Biochemist: How does the starting design, an 88-residue minibinder, sit on its target, a bacterial YgiT-type zinc finger protein?

Target: MPKKTKSSKPAACGSCGGTDLVRRITTYPVMLTGDLEGRQIDVGRVALHQCRACGHMMPTPAGQAKVDRLVERGIELFRDLGGPRPPAGA

Starting binder: QKKYKGILEYDVPPDRKNGINFVAFVMSEKNARRVIREAKKRGYDVVEIEDEEYRKKGIADLEIAVPGNPREVLEFVLRVLKEAGELQ

Co-folded model of the target and the binder:
Amino acid sequence: MPKKTKSSKPAACGSCGGTDLVRRITTYPVMLTGDLEGRQIDVGRVALHQCRACGHMMPTPAGQAKVDRLVERGIELFRDLGGPRPPAGA
Amino acid sequence: QKKYKGILEYDVPPDRKNGINFVAFVMSEKNARRVIREAKKRGYDVVEIEDEEYRKKGIADLEIAVPGNPREVLEFVLRVLKEAGELQ
Repeated sequence: MPKKTKSSKPAACGSCGGTDLVRRITTYPVMLTGDLEGRQIDVGRVALHQCRACGHMMPTPAGQAKVDRLVERGIELFRDLGGPRPPAGA
Repeated sequence: QKKYKGILEYDVPPDRKNGINFVAFVMSEKNARRVIREAKKRGYDVVEIEDEEYRKKGIADLEIAVPGNPREVLEFVLRVLKEAGELQ
């Protein structure tokens, strides 16, 4: 079995199977489902590999951990406030 | 992308009306703590990102994620640093 590392690159794109993958740190959009369907959480500076052929983005393990944490926080904000609200000025 | 003294890296997502944007900033730990402190005074939410993959080696830096309107968040962070003498 190959050794796993935190920075390992996937062998191929999970969407199209292409192997031309580029490491990037960029905005990663997450589309919500269920009772929040139609809502979106955009996470800045996600470490990921992107397929040059189809554009599919595959977060690294660290990138996915960041996304998971911030998506959880974003869902709490949607449910507590019924949508995003400025934190100040009330 | 425009560079700001006092901010090592940043990513301002597009302004989306039906979503939540987490604007990302990498800065010295001292500057990040200033932003966190000032955000708390104003009721802003700030999340610290602790994973080593996001850090520059040999620099005591911290990444933070700030939910809100991207332009307003950026303006807030820049104002905090300007008032602390860290933005030129």

Structural biologist: The binder's second strand pairs with the target strand around Asp42, through the backbones of Ile20 and Phe22. Their side chains lie against the target helix carrying Leu70, Leu77 and Phe78, while acidic binder residues meet the target's Arg45 and Lys66. All structures and outcomes here are computed predictions, untested by experiment.

Biochemist: What do the binder mutations P14D and G43A do?

Structural biologist: Both sit in loops: Pro14 grazes target Thr27 and Asp42, and Gly43 has no lasting contact. Predicted affinity is much lower. Neither new residue engages the target, the binder shifts, and its Asp11 loses hydrogen bonds to the target backbone. Proline's rigidity may have supported that region.

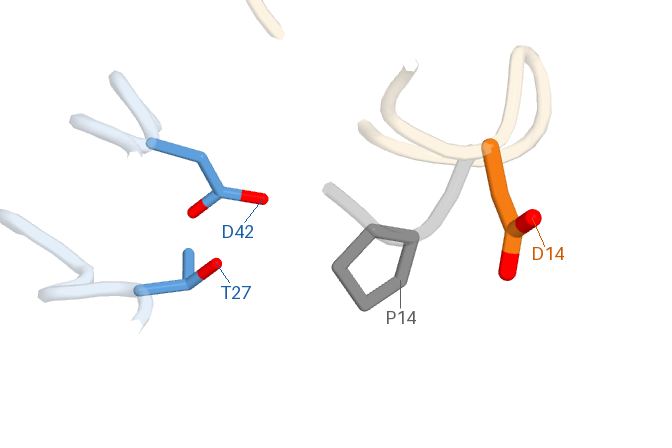
P14D beside target Thr27 and Asp42, with the old side chain gray, the new one orange and target residues blue. Throughout, dashed lines are the polar contacts of just the one model drawn; a bond that most other predictions lack is treated as absent in the text.

Biochemist: And I20H with A65V?

Structural biologist: Ile20 rests against target Gly74, Leu77, Phe78 and Pro84, and Ala65, on strand four, against Leu70. This mutant is a far poorer predicted binder. It cannot be placed reliably; polar histidine may suit the greasy patch badly, or valine may crowd it.

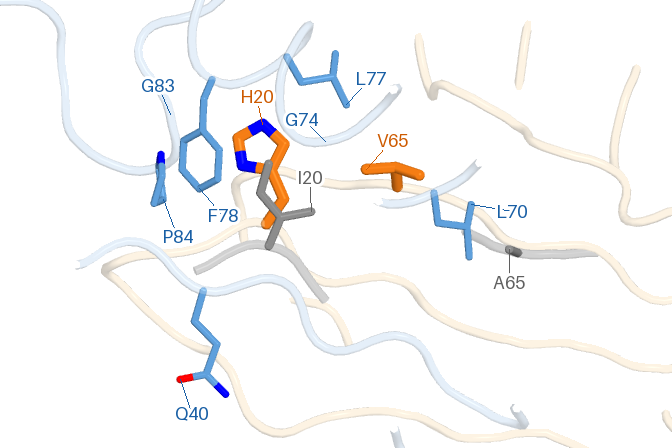
I20H and A65V with target Leu70, Leu77 and Phe78.

Biochemist: What about D11I and E48H?

Structural biologist: Asp11, on strand one, hydrogen-bonds to target Thr27 and Arg45, and Glu48's backbone to Arg69. The modelled interface deteriorates. Those bonds vanish and the binder shifts, with Ile11 touching only target Arg45. Isoleucine's side chain cannot hydrogen-bond, which probably contributes.

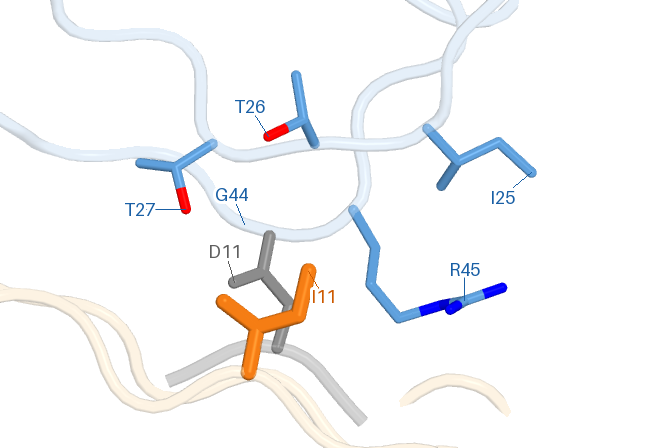
D11I near target Thr27, Gly44 and Arg45.

Biochemist: How do A24S and E63N fare?

Structural biologist: Ala24, on strand two, touches target Gly44 and Arg45; Glu63, on strand four, forms salt bridges with Arg45 and Lys66. The pair is predicted to improve binding and becomes the running best. Both new side chains hydrogen-bond to target Lys66, and Asn63 also meets Leu70. Compact polar groups seem to fit here, though either mutation could be responsible.

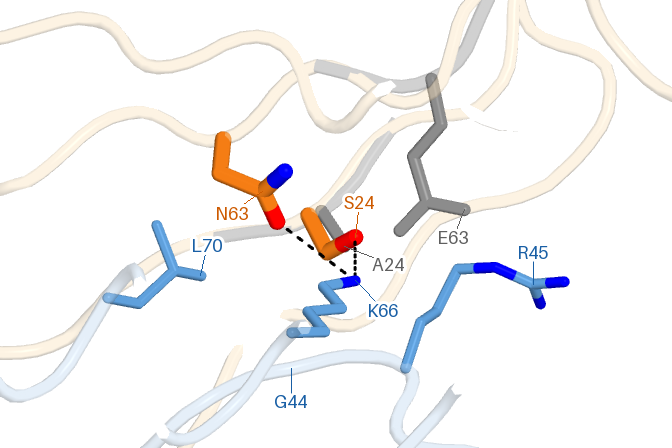
A24S and E63N among target Gly44, Arg45, Lys66 and Leu70.

Biochemist: On that background, I49P and N63A?

Structural biologist: Loop residue Ile49 leans on target Lys66, Arg69 and Leu70, sharing Lys66 and Leu70 with the binder's Asn63. The mutant is expected to be a much weaker binder. No dependable arrangement emerges, perhaps because both mutations remove support from the same helix.

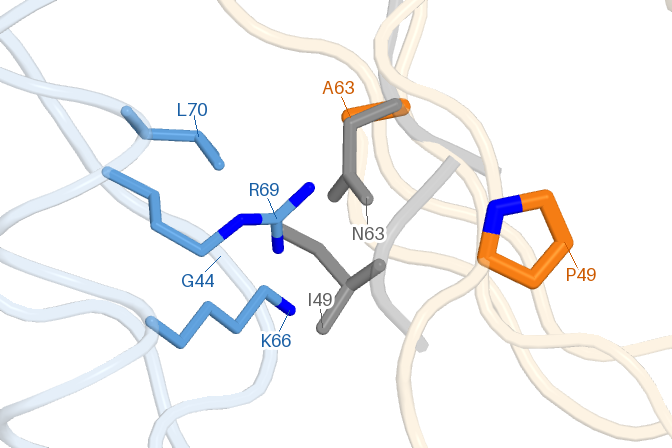
I49P and N63A with target Lys66, Arg69 and Leu70.

Biochemist: What happens with K3R and G19S?

Structural biologist: Lys3 has no regular partner, while Gly19, on strand two, brushes target Gln40 and Phe78. Predicted affinity is higher, and both mutations carry forward. Ser19 nestles against target Gln40 and hydrogen-bonds to its backbone. That could explain the gain, although Arg3, still without a contact, is not tested separately.

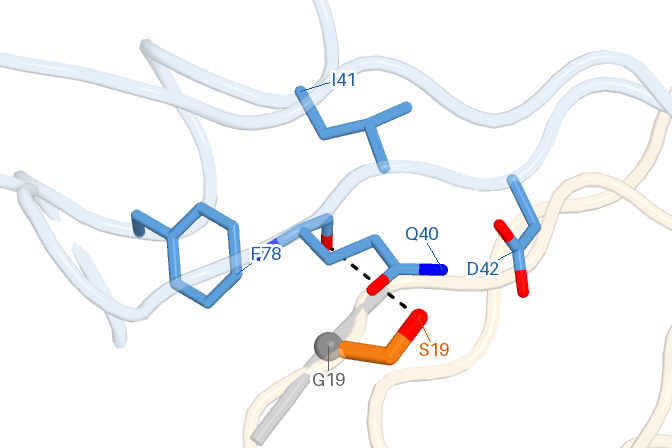
G19S beside target Gln40, Asp42 and Phe78.

Biochemist: And I20L with F22I?

Structural biologist: Ile20 now touches target Leu77 and Phe78, and Phe22 lies among Ile41, Leu70, Arg73 and Gly74. The modelled interface deteriorates sharply. Leu20 keeps similar contacts, but Ile22, while gaining target Val43, loses Arg73, Gly74 and the backbone bond to Gly44. Shape apparently matters beyond hydrophobicity.

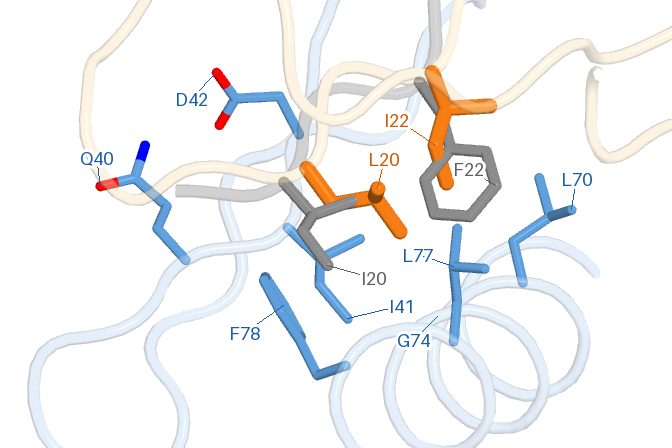
I20L and F22I facing target Ile41, Leu70, Leu77 and Phe78.

Biochemist: What of N18Q and S19F?

Structural biologist: Asn18 and Ser19 both hydrogen-bond to the backbone of target Gln40. Predicted affinity is far lower. Both bonds disappear, and Phe19 only skims target Phe78, probably too little to compensate.

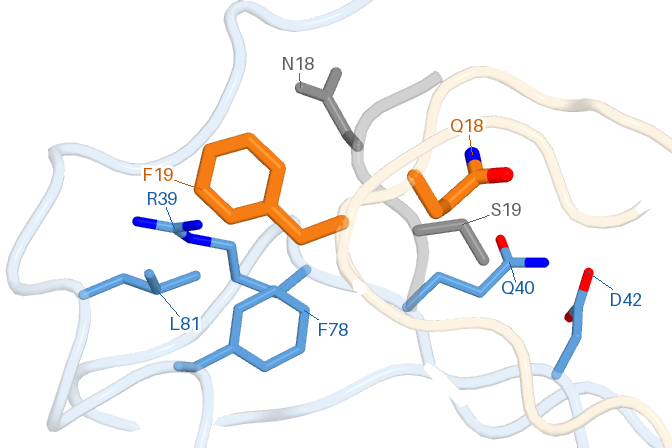
N18Q and S19F near target Gln40 and Phe78, with the old binder laid onto the new pose.

Biochemist: S24W by itself?

Structural biologist: Ser24 sits against target Gly44 and Arg45 and bonds to Lys66. Tryptophan is predicted to impair binding severely. It keeps only Arg45, and the binder's Asp11 loses its bonds to target Thr27. The ring is probably too large for a site that accepts alanine and serine.

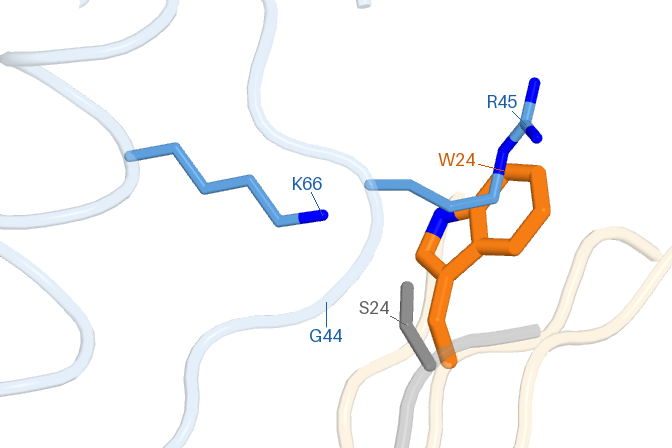
S24W with target Gly44, Arg45 and Lys66.

Biochemist: How about F22Y and R42H?

Structural biologist: Phe22 bridges the target's strand and helix; Arg42, on the binder's first helix, grazes target Pro86. This is a poorer predicted binder. Tyr22 keeps the strand pairing but loses target Arg73 and Gly74, and His42 has no stable partner. The added hydroxyl may fit poorly against the helix.

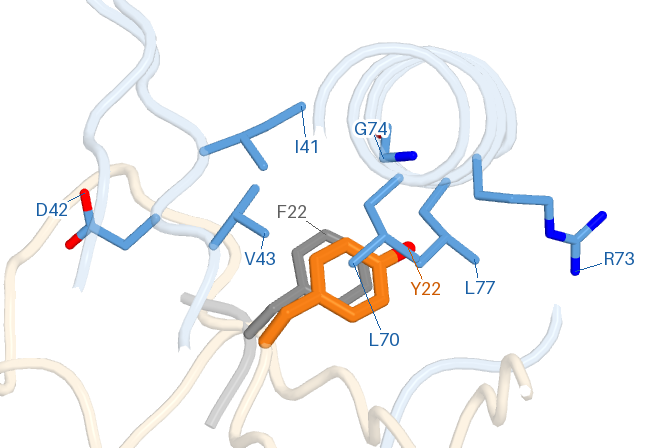
F22Y among target Ile41, Leu70, Arg73 and Gly74.

Biochemist: And R42T with E48Y?

Structural biologist: Arg42 and Glu48 have only glancing contact with target Pro86 and Arg69, respectively. A much weaker binder is expected. Thr42 holds no contact, Tyr48 still just brushes Arg69, and the binder's Ser19 loses its bond to target Gln40. The local contacts don't explain so large a drop.

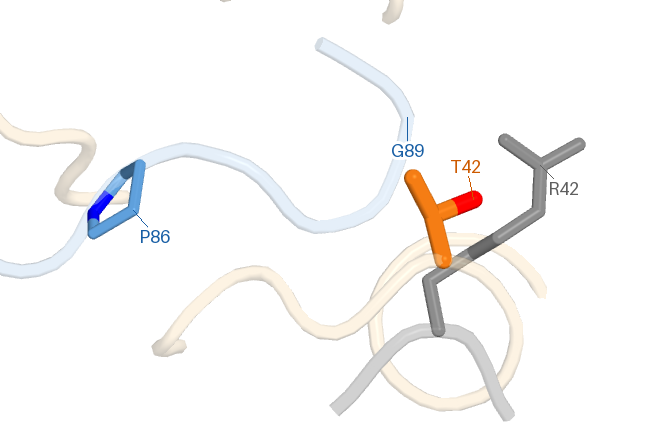
R42T near target Pro86 and Gly89.

Biochemist: What does K2P do?

Structural biologist: Lys2, near the binder's amino terminus, makes no sustained contact. Predicted affinity is essentially unchanged, so the running best stays. Proline makes none either, presumably explaining the indifference.

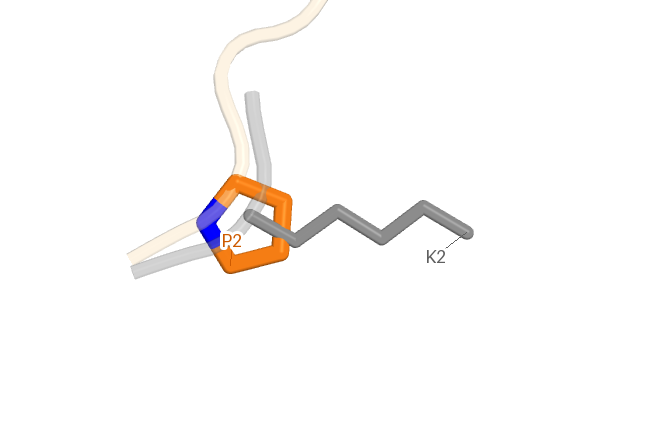
K2P, with no target residue close enough to draw.

Biochemist: And N21A?

Structural biologist: Asn21, on strand two, lightly touches target Asp42. The modelled interface improves, making this the running best. Alanine's contact is equally faint, but the binder's Ser19 gains a hydrogen bond to target Asp42 while giving up its packing against Gln40. The benefit may therefore be indirect.

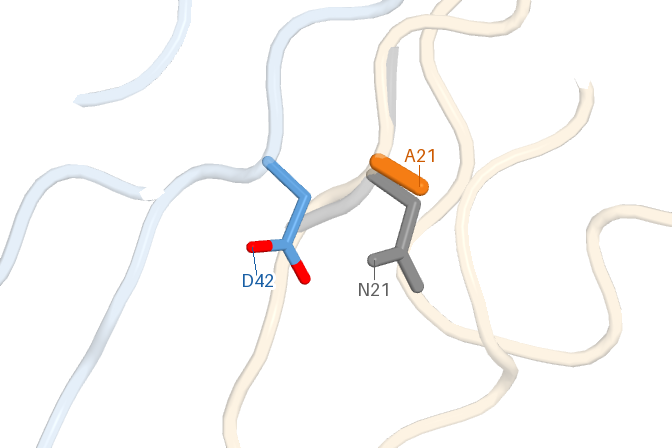
N21A beside target Asp42.

Biochemist: What about P13K with S19T?

Structural biologist: Loop residue Pro13 rests on target Thr27 and Asp42, while Ser19 bonds to Gln40 and Asp42. These mutations are predicted to impair binding. Lys13 keeps only Thr27; Thr19 trades serine's bonds for packing and a backbone bond to target Arg85. The binder's Asp11 also releases target Arg45, suggesting a disturbed loop.

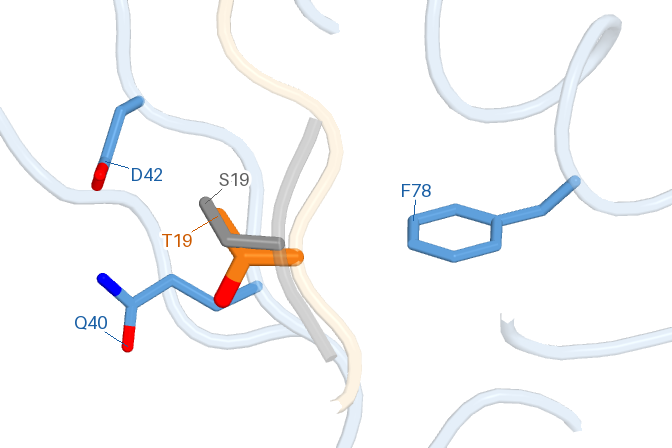
S19T with target Gln40, Asp42 and Phe78.

Biochemist: How does R16K fare?

Structural biologist: Arg16, in that loop, now only skims target Gln40. Predicted binding is about the same, and the mutation is not kept. Lysine grazes target Gln40 and Asp42, so either positive side chain seems acceptable.

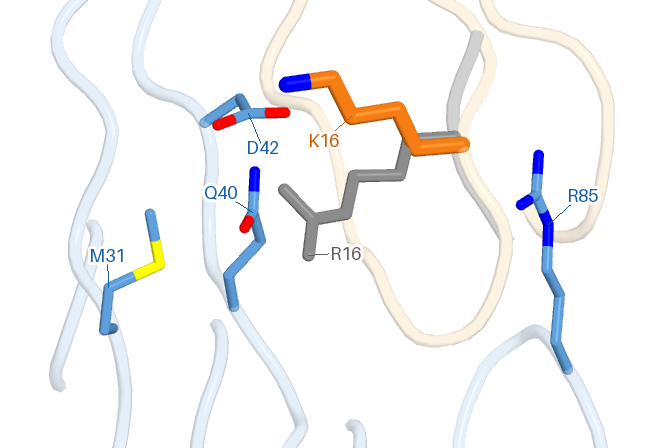
R16K near target Gln40 and Asp42.

Biochemist: And F22G with N63D?

Structural biologist: Phe22 contacts target Ile41 and the helix; Asn63 meets target Lys66 and Leu70. Predicted affinity is lower. Gly22 retains only the backbone pairing, while Asp63 keeps Leu70 and forms a salt bridge with Lys66. Losing the ring plausibly costs packing, though the two effects cannot be separated.

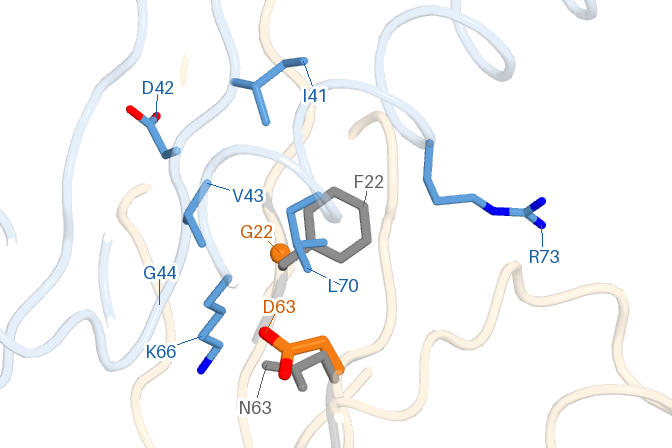
F22G and N63D with target Ile41, Lys66, Leu70 and Arg73.

Biochemist: What happens with E9D and P13N?

Structural biologist: Glu9, on strand one, forms a salt bridge with target Arg45, and Pro13 lies against Thr27 and Asp42. The mutant is expected to be a weaker binder. Asp9 keeps the bridge and Asn13 hydrogen-bonds to Thr27, but the binder's Ser19 loses its bonds to target Gln40 and Asp42. Proline may help position this stretch.

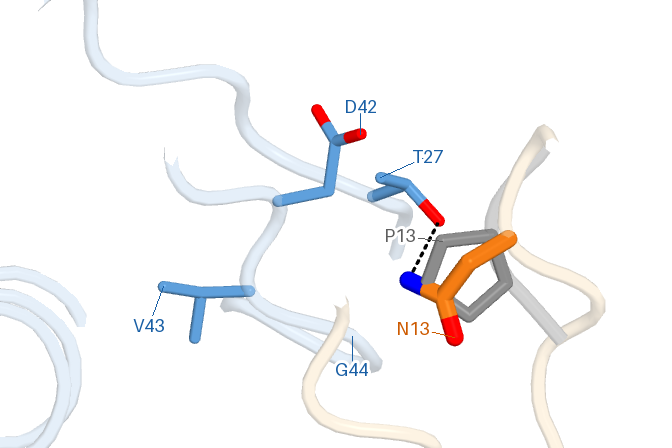
P13N beside target Thr27 and Asp42.

Biochemist: Which design is best overall?

Structural biologist: The one carrying K3R, G19S, N21A, A24S and E63N. It is a far better predicted binder than the start, with a confidently modelled interface.

Final binder: QKRYKGILEYDVPPDRKNSIAFVSFVMSEKNARRVIREAKKRGYDVVEIEDEEYRKKGIADLNIAVPGNPREVLEFVLRVLKEAGELQ

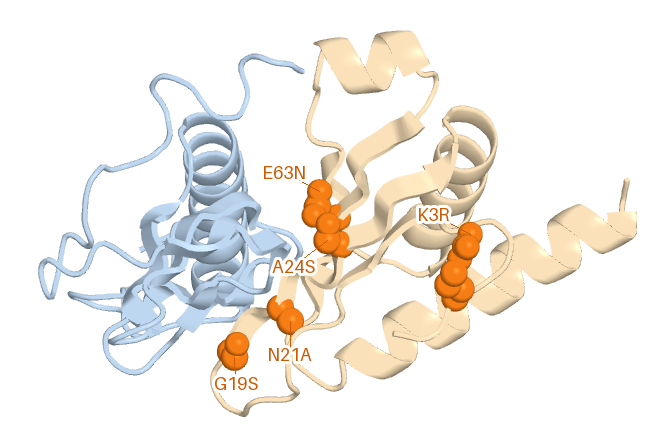
The final complex, with the target pale blue, the binder pale orange and side chains that differ from the start as orange spheres.

Biochemist: So what does this target want from a binder?

Structural biologist: The predictions favor a strand paired with target Gln40, Asp42 and Gly44, presenting Ile20 and Phe22 to the helix's hydrophobic face, with the binder's Val47 and Ile49 also covering target Leu70. Around that core they favor compact hydrogen-bonding side chains: Ser19 for target Gln40 and Asp42, Ser24 and Asn63 for target Lys66, and Asp11 for target Thr27 and Arg45.

They disfavor bulk at binder position 24. They also argue against enlarging Ser19, replacing Asp11, Ile20 or Phe22, or removing the prolines at 13 and 14, though those lessons come from paired mutations and are less certain.